The target is a bacterial protein containing a DUF3837 domain. Its binding site is mostly helical, with a tyrosine and a methionine offering a hydrophobic patch among asparagines, acidic residues and short stretches of loop.

Target sequence: MAVQDDHMIRNIQDVGRLIAKLLLHEQQPNYKLPEKEADYTEADRLFATIMKLAEEGKINEAENELYMGMVEDDVDYLELALTFYLYLNDMDGDFLDDNGYSREEVLEGMKDLASDWGVTGLEAF

Starting sequence of the 65-residue minibinder: PPPEERAREERIARLITGRAERQLAAAVEFLRSGEIDEAEFERDVGRTLGEYNAFIAMIAEALAQ

Structure prediction before any mutation:
Amino acid sequence: MAVQDDHMIRNIQDVGRLIAKLLLHEQQPNYKLPEKEADYTEADRLFATIMKLAEEGKINEAENELYMGMVEDDVDYLELALTFYLYLNDMDGDFLDDNGYSREEVLEGMKDLASDWGVTGLEAF
Amino acid sequence: PPPEERAREERIARLITGRAERQLAAAVEFLRSGEIDEAEFERDVGRTLGEYNAFIAMIAEALAQ
């Protein structure tokens, strides 16, 4: 899986925008940390943790932390999860594969997330 | 554990099981296609199963409470 899959990259971007529009009422996910760590909420700490793990190539570990830390009824957690998966989608396919993950896993993770929030019918993507 | 916590742990278990299954299927396809050799295949499968077994054991302990 050395070559970028332009089609799948665009599909994942489209799914992220669709979920953001339907569930967040935004054009796209855009989770941002406060400038001061003293202002971090628990969601902010989770986001910082999973982004750091992903940057280090510990992608399955990052996703495990997301699963463990997710708060199902809190849209801040939905937004951070979507932002995380879109960040993974910006990575090279080779980097994902070398770290025991894949672009297909990014898409599956987003579909699982959407399903948990009541959005179905994304199988075509 | 409370019913709500049990449901959460079971959902997490389903998610990591699905991920492990997809990763194993990918390793089989890579071996079949010649993209990896048998040593690489055994390493990839071992990594996937080791990570899965460690995490699922933790979840199973929580559910047994």

The binder meets the site with two helices, and helix 1 makes most of the initial contacts. All structures and outcomes here come from computation, not from experiment. Each round is compared with the template, the best design so far, and its edits are carried forward only if they improve on it.

## Round 1

Problem: What follows from Arg19Lys in helix 1 and Arg47Lys in helix 2?

Solution: The pair is predicted to be tolerated, without benefit, so the template stays. Lys19, still long and positive, preserves the salt bridge to target Glu63 and hydrogen bonds to Asn60 and Asn64. Lys47 only grazes target Gly100, where arginine rested. Target Glu105 trades a salt bridge with binder Arg22 for a hydrogen bond with binder Gln23.

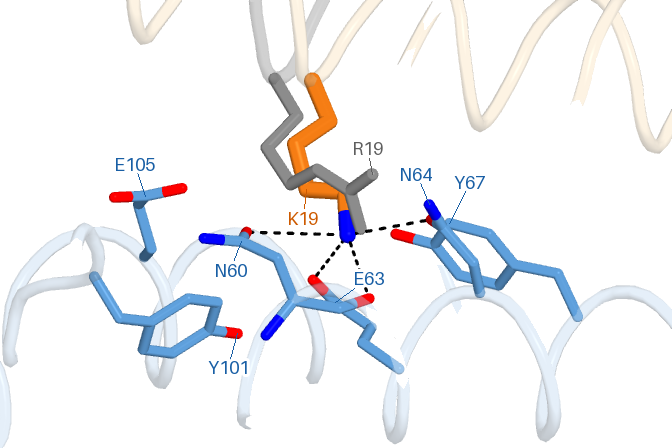
Arg19Lys is shown with the old side chain gray, the new one orange, and target residues including Asn60, Glu63 and Asn64 blue. In every panel, a dashed line is a polar contact in that particular model; the description keeps to bonds found in a majority of the models.

## Round 2

Problem: How do Pro3Glu and Ile16Ser, both in helix 1, affect the design?

Solution: It is predicted to bind far more weakly, and no reliable bound arrangement emerges. Ile16 lay against target Tyr67, while Pro3 had no lasting contact. Small, polar serine may suit that ring poorly, but neither edit is tested alone.

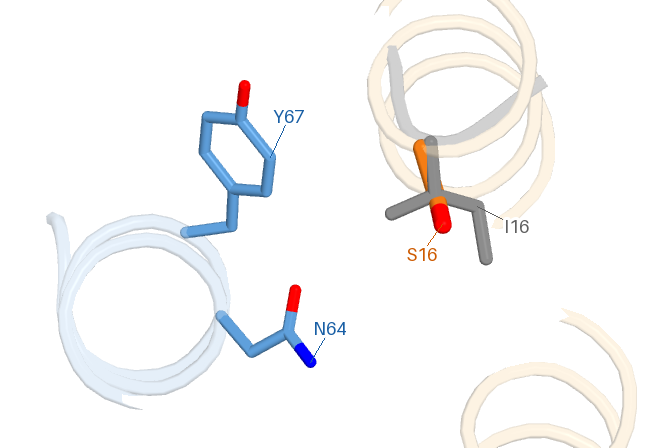
Ile16Ser is overlaid on the template's pose beside target Asn64 and Tyr67.

## Round 3

Problem: Helix 1 receives Leu15Gln and Arg19Leu. What happens?

Solution: The edits are predicted to be severely damaging, leaving the binder's placement uncertain. Leu15 contacted target Tyr67 and Asp112. Leucine at binder position 19 cannot reproduce arginine's polar bonds to target Asn60, Glu63 and Asn64, a plausible cause, although Gln15 may contribute.

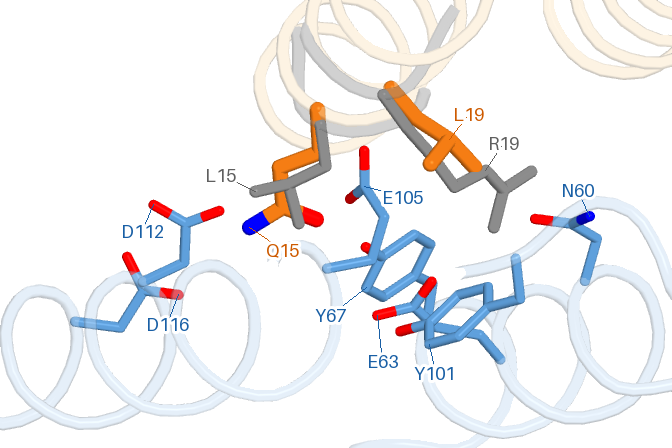
Arg19Leu and Leu15Gln are superimposed on the template's pose near target Asn60, Glu63, Tyr67 and Asp112.

## Round 4

Problem: What does Ala62Lys, near the end of helix 2, do?

Solution: It is predicted to destabilize the complex greatly. Ala62 had no persistent contact with the target and the variant cannot be placed reliably, so contacts do not explain this result.

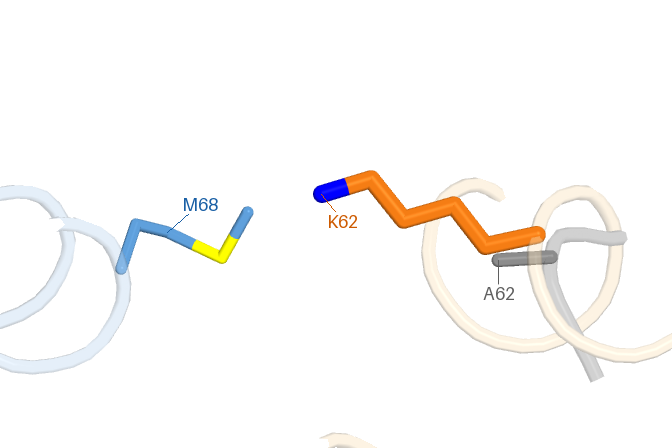
Ala62Lys is laid onto the template's pose, with target Met68 drawn.

## Round 5

Problem: How does the binder fare with Leu15Tyr in helix 1 and Arg47His in helix 2?

Solution: It is expected to be a much weaker binder, with no dependable pose. Tyrosine may be too bulky for leucine's place against target Tyr67 and Asp112, or histidine too short to reach target Gly100 as arginine did. The effects cannot be separated.

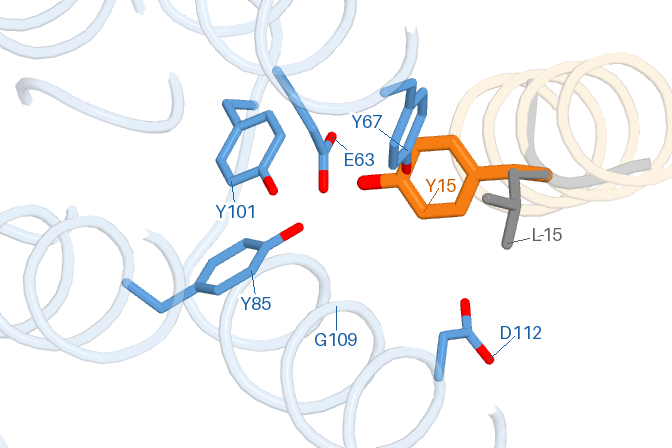
Leu15Tyr is overlaid on the template's pose among target residues including Tyr67, Gly109 and Asp112.

## Round 6

Problem: What comes of pairing Arg19Thr in helix 1 with Ile59Val in helix 2?

Solution: The variant is predicted to bind far more weakly, and its position is unresolved. Ile59 only brushed target Met68, so suspicion falls mainly on Thr19, which is short and lacks the charge to pair with target Glu63.

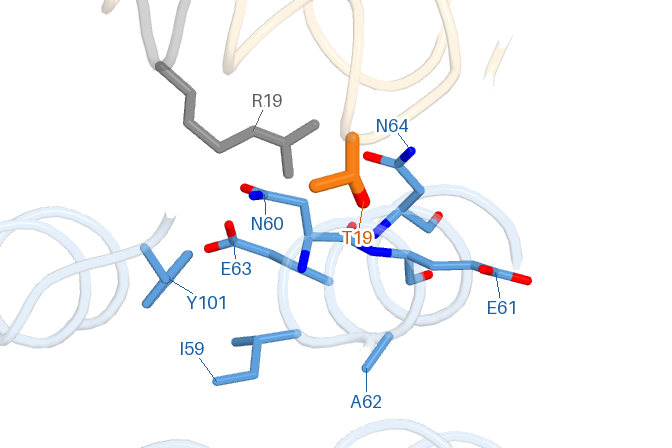
Arg19Thr is superimposed on the template's pose near target Asn60, Glu63 and Asn64.

## Round 7

Problem: What is the effect of Ala26Arg, late in helix 1?

Solution: The edit is predicted to be advantageous and enters the template. Alanine had no lasting contact, whereas arginine forms a salt bridge with target Asp97 and rests against Ser102. Its length and charge appear to bring more of this acidic surface within reach.

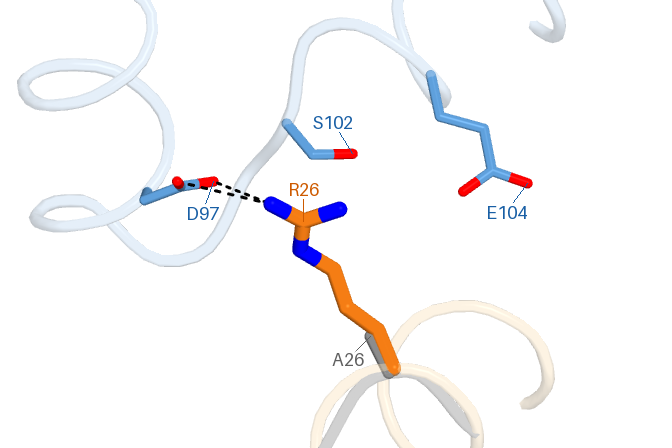
Ala26Arg is shown with target Asp97, Ser102 and Glu104.

## Round 8

Problem: How does the complex respond to Glu9Leu, early in helix 1?

Solution: The edit is predicted to stabilize the complex greatly and is carried forward. Glutamate hardly reached target Met68, while leucine settles against it, probably a better match for the nonpolar methionine. Elsewhere, binder Arg47 gains a hydrogen bond to the backbone of target Asp98, and binder Arg11 loses a salt bridge to target Glu72.

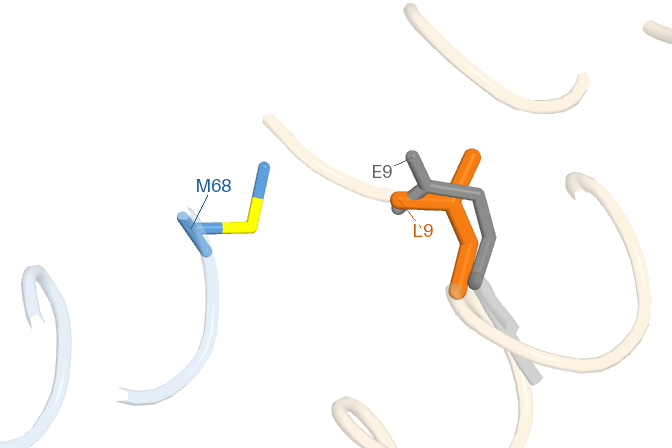
Glu9Leu appears beside target Met68.

## Round 9

Problem: What results from Arg8Tyr in helix 1?

Solution: A far weaker binder is expected. Arg8 hydrogen-bonded to the backbone of target Met68; tyrosine instead bonds to that of target Tyr67 and leans on Glu72. Binder Ile12 also loses contact with target Met68, suggesting that the rigid ring disturbs nearby packing.

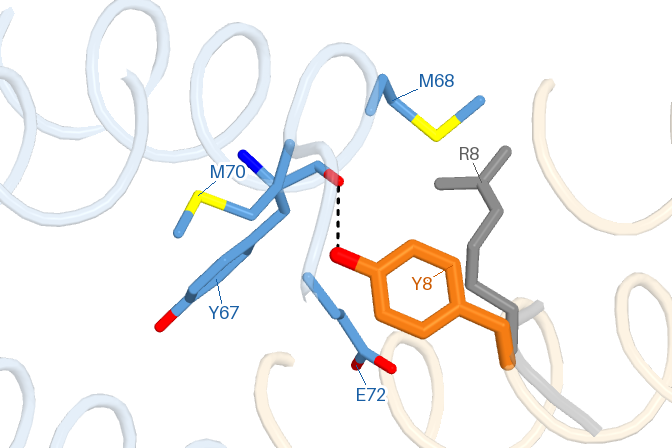
Arg8Tyr is shown with target Tyr67, Met68, Met70 and Glu72.

## Round 10

Problem: How does Arg22Asn, in helix 1, compare with the template?

Solution: It is predicted to be highly damaging, and no trustworthy pose is found. Arg22 lay along target Glu105 and Glu108, forming a salt bridge with the former. Asparagine probably lacks both the reach and the charge for this acidic patch.

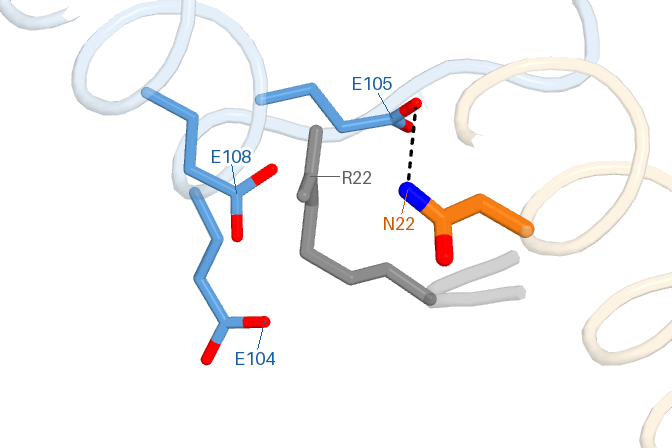
Arg22Asn is overlaid on the template's pose near target Glu104, Glu105 and Glu108.

## Round 11

Problem: What happens when helix 1 carries Ile12Thr and Arg22Ala?

Solution: Together they are predicted to destabilize the complex severely, and the binder adopts a different pose. Ile12 covered target Tyr67 and Met68, and Arg22 engaged target Glu105 and Glu108. Neither smaller replacement holds a steady contact, so both losses may matter.

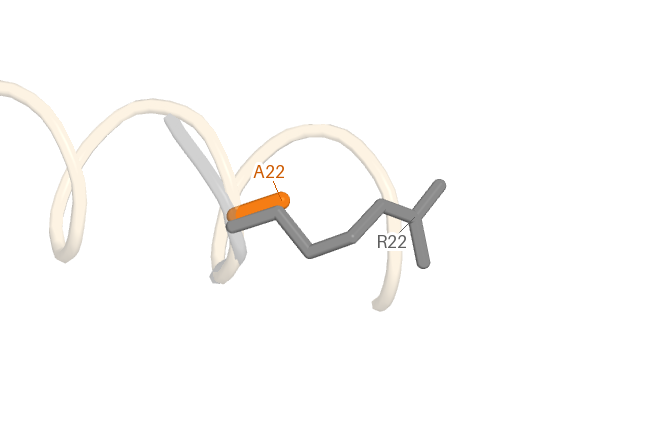
Arg22Ala is shown with the old binder laid onto the new pose and no target residue near enough to draw.

## Round 12

Problem: Helix 2 takes Asp44Arg and Met58Glu. What is the outcome?

Solution: The variant is predicted to bind more tightly and becomes the template. Arg44 forms a salt bridge with target Asp98, where aspartate had no stable contact, and binder Arg8 gains a hydrogen bond to the backbone of target Tyr67. Binder position 58 makes no lasting contact before or after, so the charge reversal is the likelier cause, though it is not isolated.

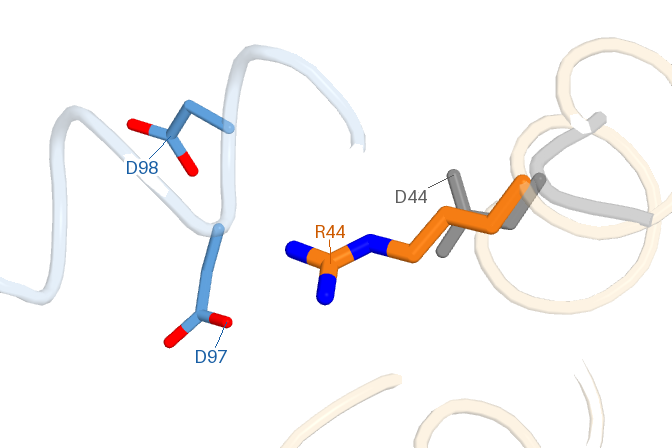
Asp44Arg appears with target Asp97 and Asp98.

## Round 13

Problem: What do Ile12Tyr in helix 1 and Phe55Leu in helix 2 do together?

Solution: They are predicted to be very damaging. Tyr12 keeps isoleucine's contact with target Met68 but not Tyr67. Leu55 merely skims target Asn64, whereas phenylalanine pressed against Asn64 and Met68. Binder Arg8 and Arg47 lose hydrogen bonds to the target backbone, although binder Arg11 regains its bridge to target Glu72. A poorer fit around the hydrophobic patch seems likely.

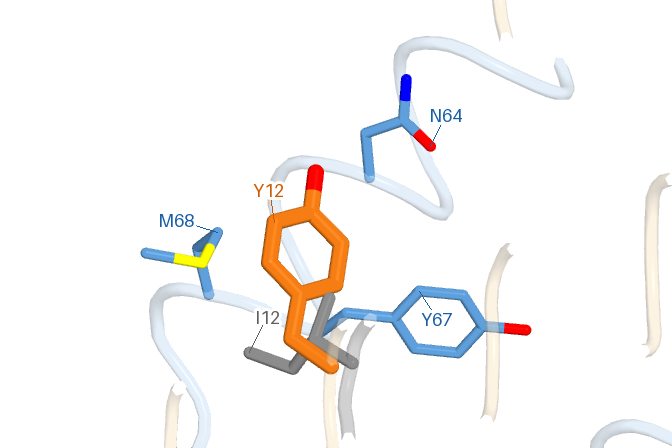
Ile12Tyr is shown with target Asn64, Tyr67 and Met68.

## Round 14

Problem: Where do Leu9Met and Arg19Tyr, both in helix 1, leave the design?

Solution: It is expected to be a much weaker binder and cannot be positioned with confidence. Methionine retains the nonpolar character Leu9 offered target Met68. Tyrosine cannot replace the salt bridge to target Glu63, making it the more probable culprit.

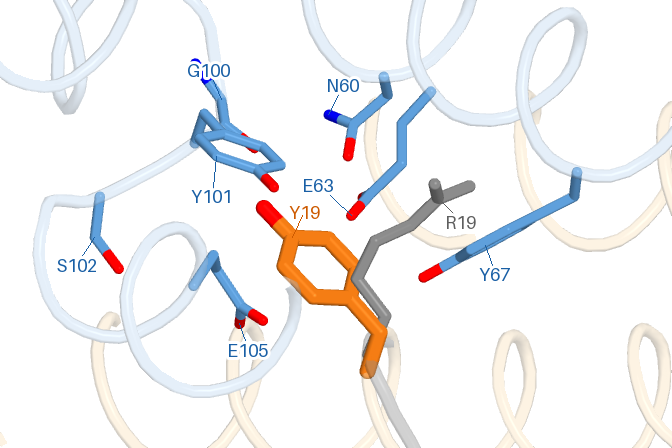
Arg19Tyr is superimposed on the template's pose near target Asn60, Glu63 and Tyr101.

## Round 15

Problem: What follows from Ile16Ala and Phe30Lys in helix 1?

Solution: A stronger binder is expected, and both edits join the template. Phe30 rested against target Asp97, and lysine turns that contact into a salt bridge, perhaps outweighing Ala16's fainter contact with target Tyr67. Binder Arg26 gains hydrogen bonds to target Ser102 and the Gly100 backbone but gives up its bridge to Asp97. At target Glu105, binder Gln23 gains packing as binder Arg22 loses contact.

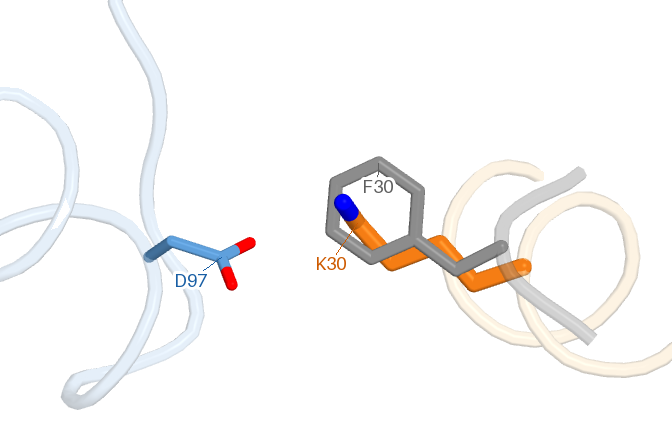
Phe30Lys appears beside target Asp97.

## Round 16

Problem: How do Leu15Lys in helix 1 and Arg47Lys in helix 2 fare?

Solution: The variant is predicted to bind about as tightly as the template, which is retained. Lys15 keeps leucine's contacts with target Tyr67 and Asp112, presumably through its hydrocarbon stem, and adds a salt bridge to Asp116. Lys47 hydrogen-bonds only to the backbone of target Asn99, whereas arginine reached Gly57, Asp98 and Asn99. Gains and losses may cancel.

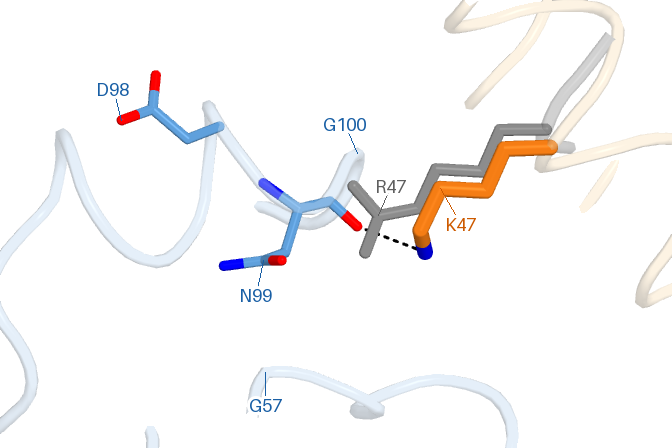
Arg47Lys is shown with target Gly57, Asp98, Asn99 and Gly100.

## Round 17

Problem: What is the effect of Ile12Pro, within helix 1?

Solution: The variant is predicted to bind more weakly and is set aside. Proline still contacts target Tyr67 and Met68, but binder Arg8 loses its hydrogen bond to the backbone of target Tyr67. Lacking an amide hydrogen, proline may distort the helix.

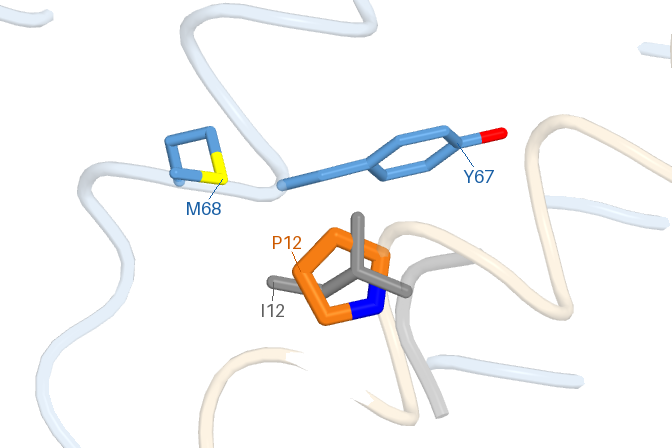
Ile12Pro appears with target Tyr67 and Met68.

## What the target wants

The best design comes from round 15 and is predicted to bind far more tightly than the start. It carries Glu9Leu, Ile16Ala, Ala26Arg, Phe30Lys, Asp44Arg and Met58Glu.

Final sequence: PPPEERARLERIARLATGRAERQLARAVEKLRSGEIDEAEFERRVGRTLGEYNAFIAEIAEALAQ

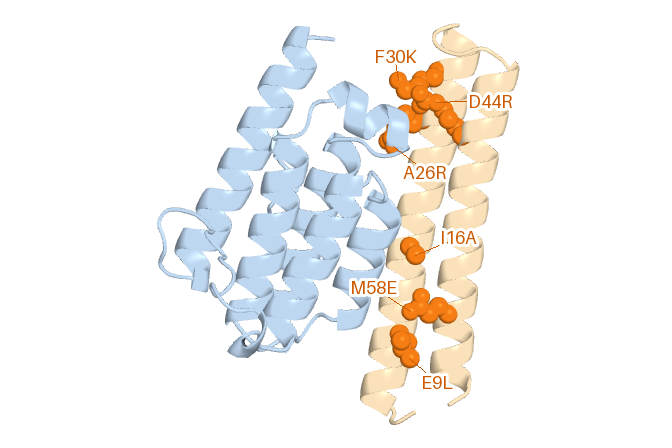
The whole final complex shows the target in pale blue and the binder in pale orange, with side chains that differ from the start as orange spheres.

Around target Tyr67 and Met68, the predictions favor nonpolar packing from binder Leu9, Ile12, Leu15 and Phe55, with binder Arg8 bonding to the target backbone. Within paired edits, binder position 15 also accepts lysine and position 16 alanine.

Facing target Asn60, Glu63 and Asn64, they favor a long, positive hydrogen-bond donor at binder position 19, either arginine or lysine.

Along the acidic stretch, they favor further positive side chains. In the final model, binder Arg22 lies against target Glu104 and Glu108, and binder Arg26 forms salt bridges with target Glu104 and Glu105. Binder Lys30 and Arg44 both pair with target Asp97, while binder Arg47 hydrogen-bonds to target Gly57, Asp98 and Asn99.

The predictions disfavor tyrosine at binder position 8, proline at 12, asparagine at 22 and, for unclear reasons, lysine at 62. Paired edits also caution against uncharged residues at 19, threonine or tyrosine at 12, and a smaller side chain at 55.